The target is a bacterial antitoxin of the YwqK toxin-antitoxin family.

Target sequence: MSPDPHTGMIEYADGSKVWYRDGQLHREDGPAIEYADGRKEWYRDGQLHREDGPAIEYADGRKEWYRDGQRHREDGPAIEYANGSKVWYRDGQRHREDGPAIEYADGRKEWYRDGQRVQTP

Starting minibinder: MKYMSEKPYSIMIKLEKDIYALLKSGEPLSAEKLKKIIDEAKDLIESVEFESDGELFVVNFIPKKENGPGLEPSFQLNKEQLEVFKKVLGQ

The predicted pose of the binder on its target:
């Protein structure tokens, strides 16, 4: 008898929970990983993915947006670092059409198009 | 595909907790302490990946896939901490 791929939830001794479907990280109505320290990660069919918010919420406050396994956010930064710095990504590459793609917490700024650093407009 | 059993999971979570504590201590990052922490989990780690967004640095610990998906400890580092990680990991 062949082993079945795991589908369901596994709970660890520290209270962390992980959801699988067919052997892959997956959960439709919430994070597929809930760590005991409050870190949360959203997955669809084994890939980081969330349409209505960050796909990773770290315990220190860092947040990252993903679509189909790639850093991506259309209406804002795709990474919000714990120190307040922000980085824009499109389809896995640093990119922002109407402004800097990196805004450092101290006010410094860097511009990127399709992953390449460019001069200020 | 296997899911990570309790013992490998607890080792990877301890790695994450111990490194967080070291980074939050308010003291310069000790290469000796960092190496000791990493060595306790090294048999579960496939690779360590360094990423940057300009001067914003991150290190990710990628677990070996035969222990199941998930559990990728990830740490934001300043420049000095990045250099200590690279020294300890032979980078």
């Amino acid at each position: 008898m062949s082993p079945d791929p795991h589908t369901g939830m596994i709970e660890y001794a520290d209270g962390s929970k992980v959801w699988y479907r067919d052997g892959q990280l997956h959960r439709e109505d919430g994070p597929a990983i809930e760590y005991a320290d409050g870190r949360k990660e959203w997955y669809r069919d084994g890939q980081l993915h969330r349409e209505d918010g960050p796909a990773i919420e770290y315990a220190d406050g860092r947040k990252e947006w993903y679509r189909d396994g790639q850093r991506h956010r259309e209406d804002g930064p795709a990474i919000e670092y714990a120190n307040g710095s922000k980085v824009w990504y499109r389809d896995g590459q640093r990119h922002r059409e109407d402004g800097p793609a990196i805004e450092y917490a101290d006010g410094r700024k860097e511009w990127y198009r399709d992953g390449q650093r460019v001069q200020t407009p | 595909m296997k899911y990570m059993s309790e013992k490998p999971y607890s080792i990877m979570i301890k790695l994450e907790k111990d490194i967080y504590a070291l980074l939050k201590s308010g003291e310069p990052l000790s290469a000796e302490k960092l190496k000791k922490i990493i060595d306790e989990a090294k048999d579960l780690i496939e690779s360590v990946e360094f990423e940057s967004d300009g001067e914003l640095f991150v290190v990710n610990f990628i677990p070996k896939k035969e222990n199941g998906p998930g559990l990728e400890p990830s740490f934001q580092l300043n420049k000095e901490q990045l250099e200590v990680f690279k020294k300890v990991l032979g980078q």

The structures and binding effects below, however plausible, are computed rather than measured.

We begin with F75Y in the binder's third strand, where F75 only grazes target R62. What F75Y does, basically, is reduce predicted binding. The tyrosine also just grazes R62, and binder V58 gains contact with target Y81. Neither observation explains the loss, and the starting design remains the current lead.

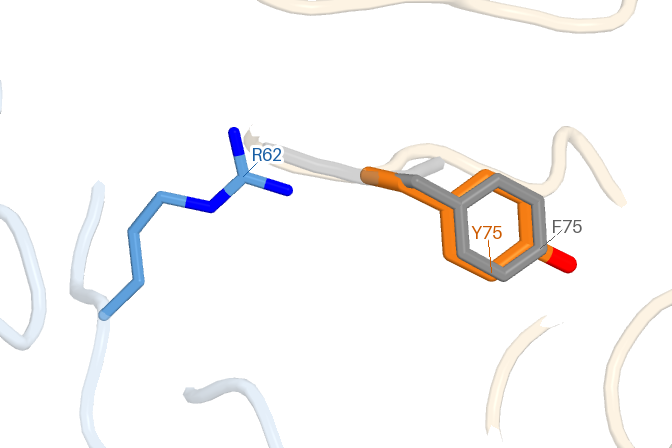
F75Y beside target R62, with the old side chain gray, the new one orange and target residues blue. In every panel, a dashed line is a polar contact in that particular model; the text goes by what most predictions agree on, which may be fewer bonds.

E72D shortens a binder loop residue whose backbone hydrogen-bonds to target R39. For E72D, predicted binding is steady, so the lead stands. The bond survives, probably because a backbone contact depends little on side-chain length.

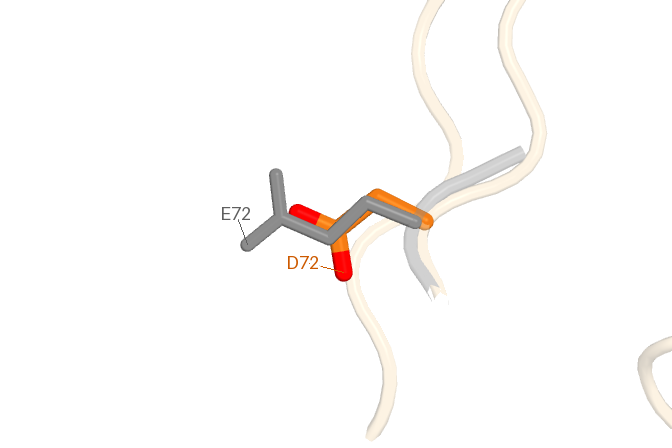
E72D, with no target residue near enough to draw.

E16D+E55D shortens two binder glutamates. E16, in helix 1, salt-bridges target R39 near target D37. Loop residue E55 salt-bridges target R108 and meets target Y104 through packing and a backbone hydrogen bond. The pair vs. the current lead: weaker in prediction. D16 loses its bridge but stays near the like-charged D37, while D55 loses the packing. Shorter reach could hurt at either site.

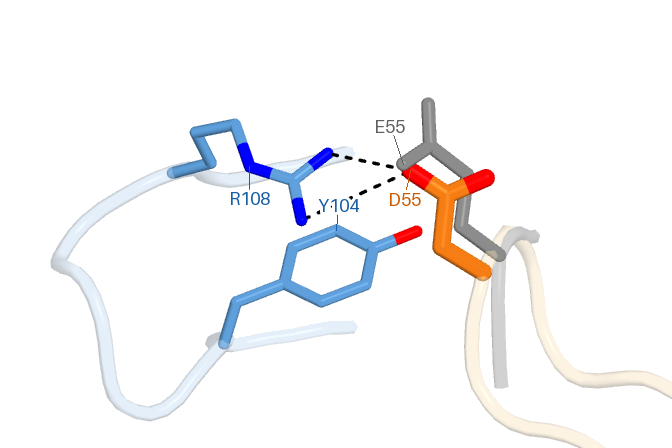
E55D with target Y104 and R108.

Next comes Y9N+S74D. Y9, in helix 1, rests against target Y12 and D14 and hydrogen-bonds to target S16. S74, in strand 3, lies against target Y58 and hydrogen-bonds to target R62 through both backbone and side chain. What this pair does, basically, is cut predicted binding sharply. No reliable bound arrangement emerges, so we cannot read new contacts or divide the blame.

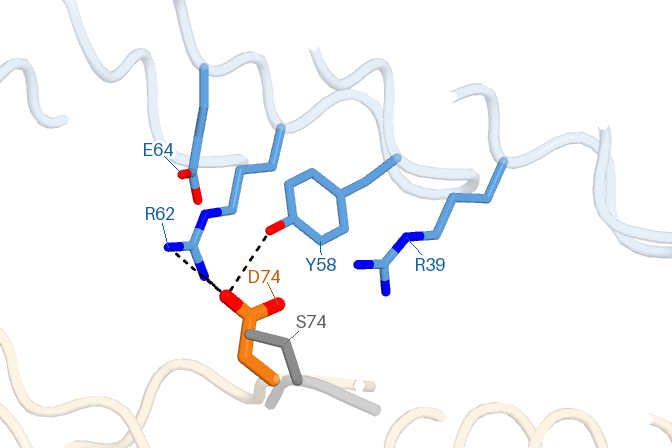
S74D with target R39, Y58, R62 and E64.

I13K+D18E changes helix 1, where I13 touches target Y35 and D18 has no stable partner. For this pair, predicted binding is higher, and it becomes the current lead. K13 forms a salt bridge with target D37, while E18 still has no partner. A positive charge beside an acidic target loop is the likely benefit, though the mutations are not separated here.

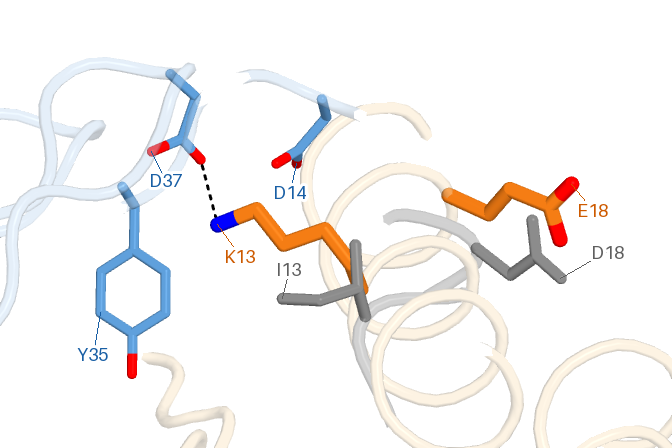
I13K+D18E with target D14, Y35 and D37.

Now S74D alone replaces the serine that meets target Y58 and R62. S74D vs. the current lead: predicted to be weaker. Aspartate hydrogen-bonds to Y58 and salt-bridges R62, but sits near the negative target E64. The backbone bonds from binder 74 to R62 and from binder E72 to target R39 disappear, and these costs apparently outweigh the new bridge.

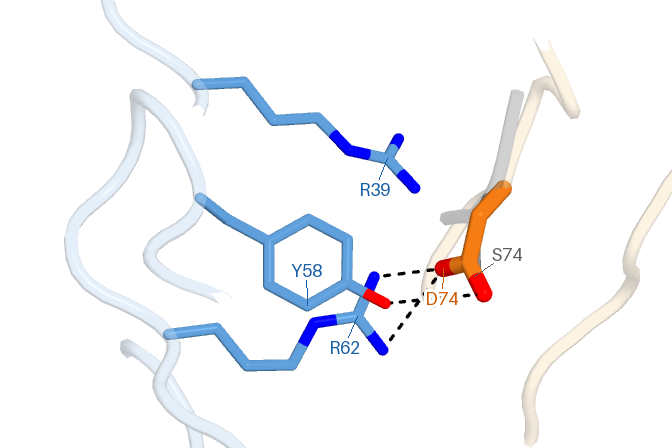
S74D with target R39, Y58 and R62.

E55S replaces the loop glutamate that lies against target Y104 and bridges target R108, close to target E110. What E55S does, basically, is greatly reduce predicted binding. Only the backbone bond to Y104 remains. Relief from the like-charged E110 seems poor compensation for losing both packing and charge pairing.

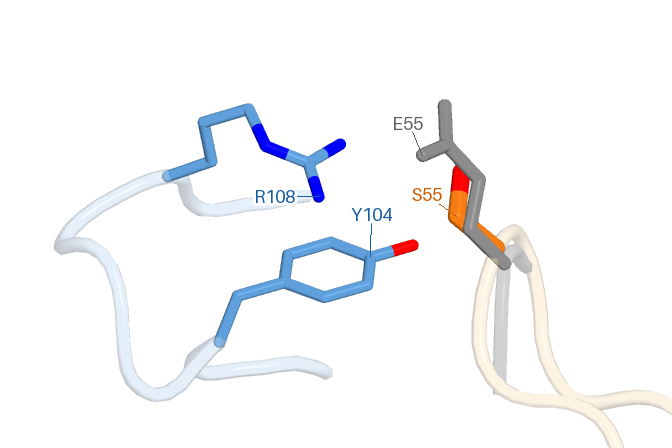
E55S with target Y104 and R108.

E51D shortens the strand 1 residue that salt-bridges target R71. For E51D, expected binding is about the same, and the lead is unchanged. Aspartate keeps the bridge, suggesting that the flexible arginine accommodates either length.

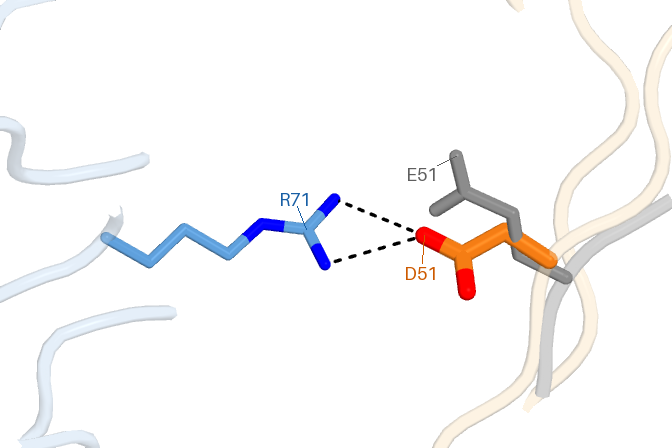
E51D with target R71.

Consider Y3I+D53E. Y3, in the binder's N-terminal loop, touches target I10 and Y20. D53, in strand 1, hydrogen-bonds to target Y81 and Y89, bridges target R94, and nestles against V87, Y89 and R94. The pair vs. the current lead: much weaker in prediction. I3 keeps its neighbors and adds target H6. E53 gains a bridge to target R71 but loses the Y81 bond. The longer acid may fit this site poorly, although it is not tested alone.

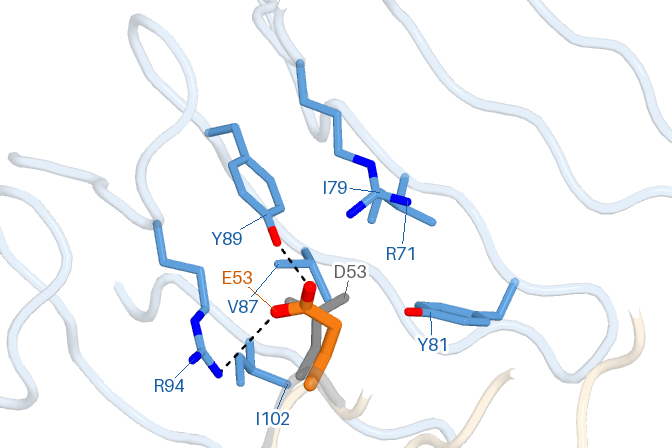
D53E with target R71, I79, Y81, V87, Y89, R94 and I102.

E55D+S74A alters the glutamate at target Y104 and R108 and the serine at target Y58 and R62. What the pair does, basically, is lower predicted binding substantially. D55 keeps its contacts with Y104 and R108 this time, whereas A74 loses the bonds to R62 and merely brushes target R39 and Y58. This points toward the missing serine, without excluding a cost from E55D.

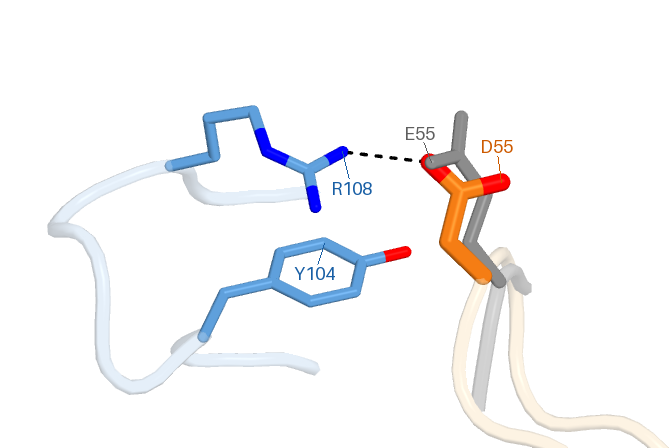
E55D with target Y104 and R108.

K13G removes the helix side chain that bridges target D37. For K13G, predicted binding is far lower. Glycine makes no lasting contact, and binder Y3 and M4 lose their hold on target I10, Y12 and Y20. Besides removing the charge, glycine may loosen the helix and unsettle the loop before it.

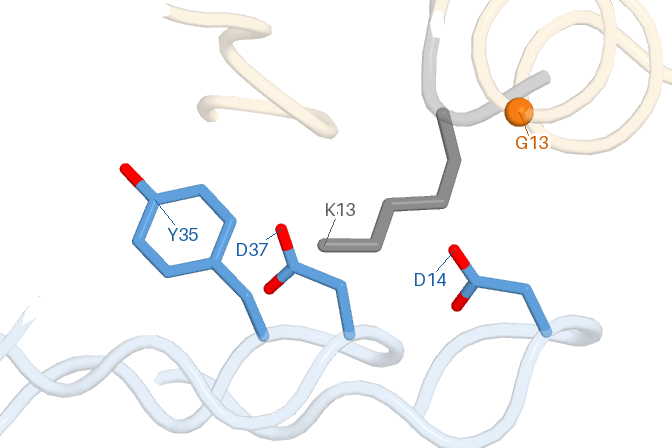
K13G with target D14, Y35 and D37.

S74E returns to the serine bonded to target R62 beside target Y58. S74E vs. the current lead: far weaker in the model. Like aspartate, glutamate bonds to Y58 and bridges R62, but approaches target E64 and gives up the backbone bonds to target R62 and R39. Every replacement modelled in place loses the backbone bond to R62, so serine's small hydroxyl probably helps position this strand.

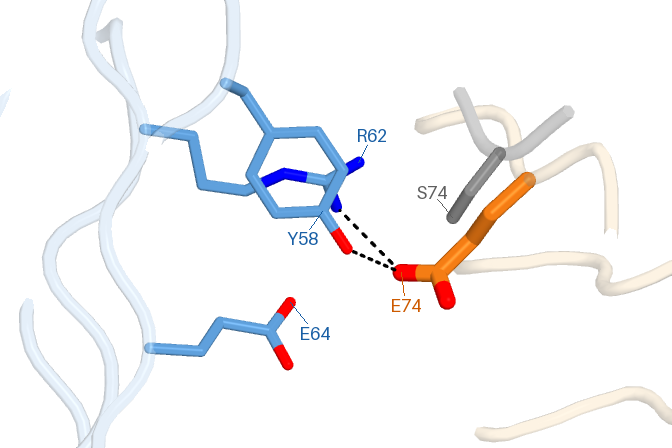
S74E with target Y58, R62 and E64.

P73Y replaces a loop proline in only faint contact with target R39. What P73Y does, basically, is reduce predicted binding heavily. Tyrosine finds no stable partner. Binder G70 and L71 gain contacts, but hydrogen bonds from binder Y9 and P69 vanish, along with the bridge from K13 to target D37. The rigid proline probably shapes the loop and thereby how the binder sits.

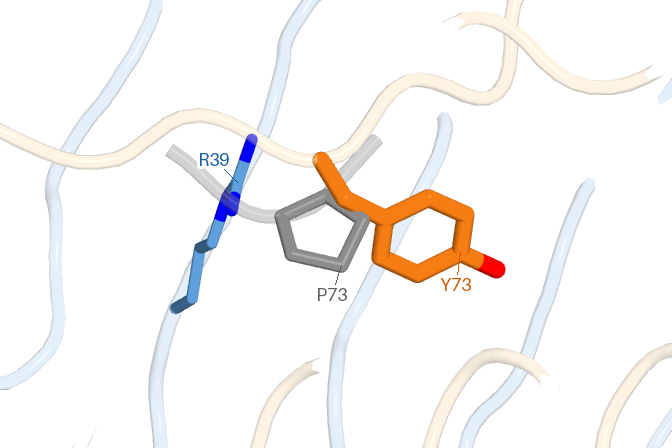
P73Y with target R39.

Y3F+P69G changes two binder loops. Y3 touches target I10 and Y20, while P69 touches target Y20 and L25 and makes a backbone bond to that tyrosine. For this pair, predicted binding is steady, and it is not kept. G69 loses its contacts, but F3 settles among target Y12, V18, I33 and Y35 and takes up a backbone bond to target Y20. Binder M1 also reaches target L25 and Y43. Gains and losses may cancel.

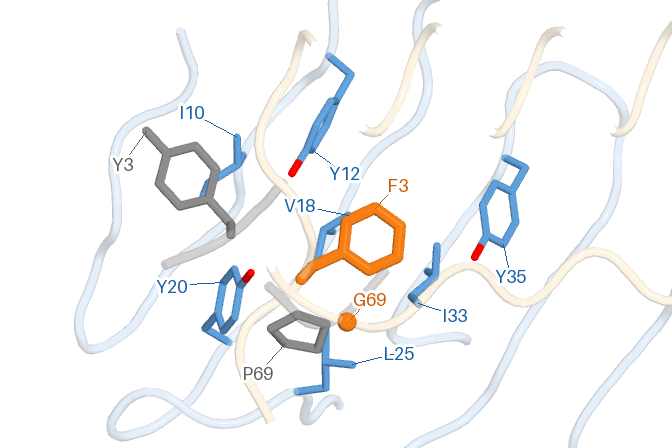
Y3F+P69G with target I10, Y12, V18, Y20, L25, I33 and Y35.

Y3V puts a smaller side chain where tyrosine meets target I10 and Y20. Y3V vs. the current lead: equivalent in prediction, so the lead stays. Valine touches both, plus target H6, suggesting that modest hydrophobic contact suffices. Isoleucine makes the same contacts, which strengthens our suspicion of D53E in that earlier pair.

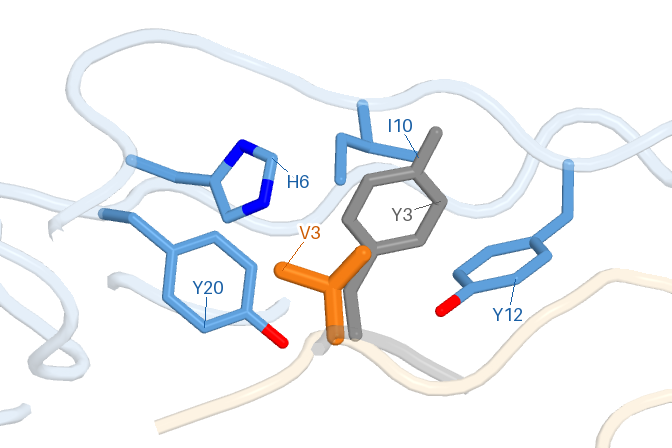
Y3V with target H6, I10, Y12 and Y20.

K13S replaces the lysine paired with target D37. What K13S does, basically, is reduce predicted binding. Serine hydrogen-bonds to target D14, while binder Y9 loses its own bond there. The drop is milder than with glycine, but a short neutral side chain appears unable to replace the salt bridge.

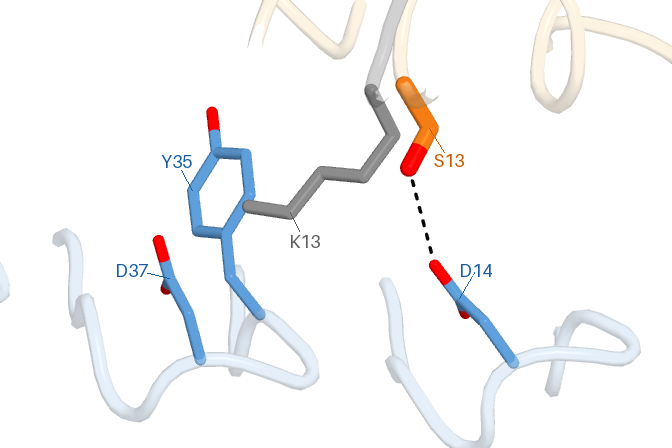
K13S with target D14, Y35 and D37.

P8D changes a helix 1 proline with no stable target contact. For P8D, predicted binding is higher, making this the current lead. D8 has no partner either. However, binder Y3 moves from target I10 toward Y12 and V18, and gains a backbone bond to target Y20 as binder P69 loses one. The benefit is presumably indirect: aspartate suits the start of a helix and may let the preceding loop settle differently.

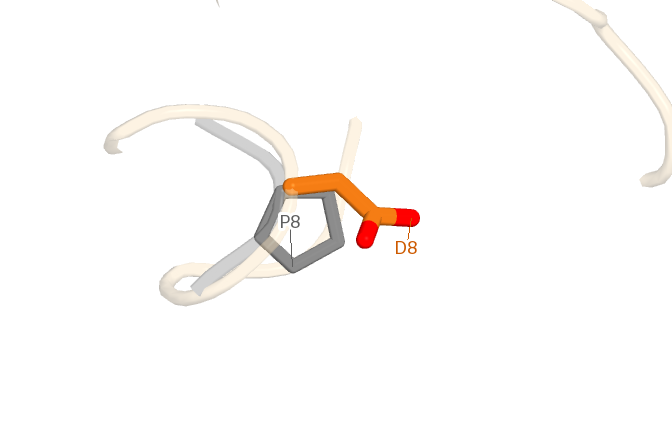
P8D, with no target residue near enough to draw.

K2R+Y3E alters the N-terminal loop. K2 skims target I10 and Y20, while Y3 now sits among target Y12, V18, Y20 and I33 and hydrogen-bonds to target Y20 and Y35. The pair vs. the current lead: much weaker in prediction. R2 has no stable partner, and E3 touches only target I10 and Y20. Binder P69 regains contact with target Y20, but binder Y9 leaves target Y35. A charge probably suits this hydrophobic patch poorly, though K2R may contribute.

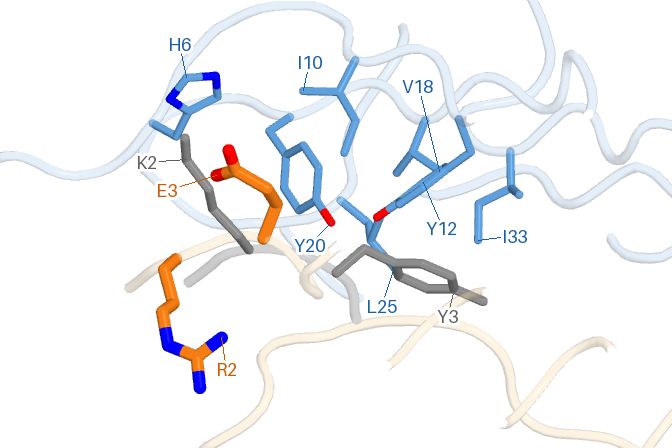
K2R+Y3E with target H6, I10, Y12, V18, Y20, L25 and I33.

The best design overall carries P8D+I13K+D18E. It has a confidently modelled interface and is predicted to bind far better than the starting design.

Final sequence: MKYMSEKDYSIMKKLEKEIYALLKSGEPLSAEKLKKIIDEAKDLIESVEFESDGELFVVNFIPKKENGPGLEPSFQLNKEQLEVFKKVLGQ

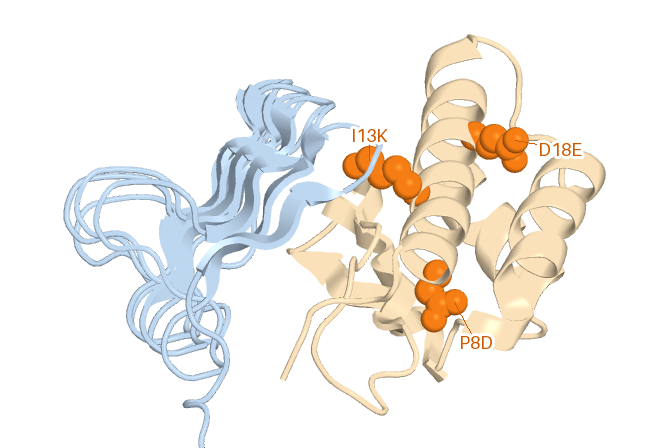
The final complex, with the target pale blue, the binder pale orange and side chains that differ from the start as orange spheres.

The predictions favor a binder that covers the target's tyrosine-rich strands and pairs with the charges around them. At binder position 3, they favor an aromatic or hydrophobic side chain, with Y9 alongside at target Y12, D14 and S16. Position 13 does best with lysine facing target D37. Acids at binder 16, 51, 53 and 55 meet target R39, R71, R94 and R108, respectively. Either acid serves at 51, while E16, D53 and E55 are the safer lengths, judging from paired mutations. Position 74 favors serine against target Y58 and R62. Away from direct contact, P73 and F75 are worth keeping, and aspartate is preferred to proline at 8.

The predictions argue against glycine or serine at 13, serine at 55, acids at 74 and, less certainly, an acid at 3. Here an added salt bridge does not appear to pay when it displaces backbone hydrogen bonds and brings like charges together.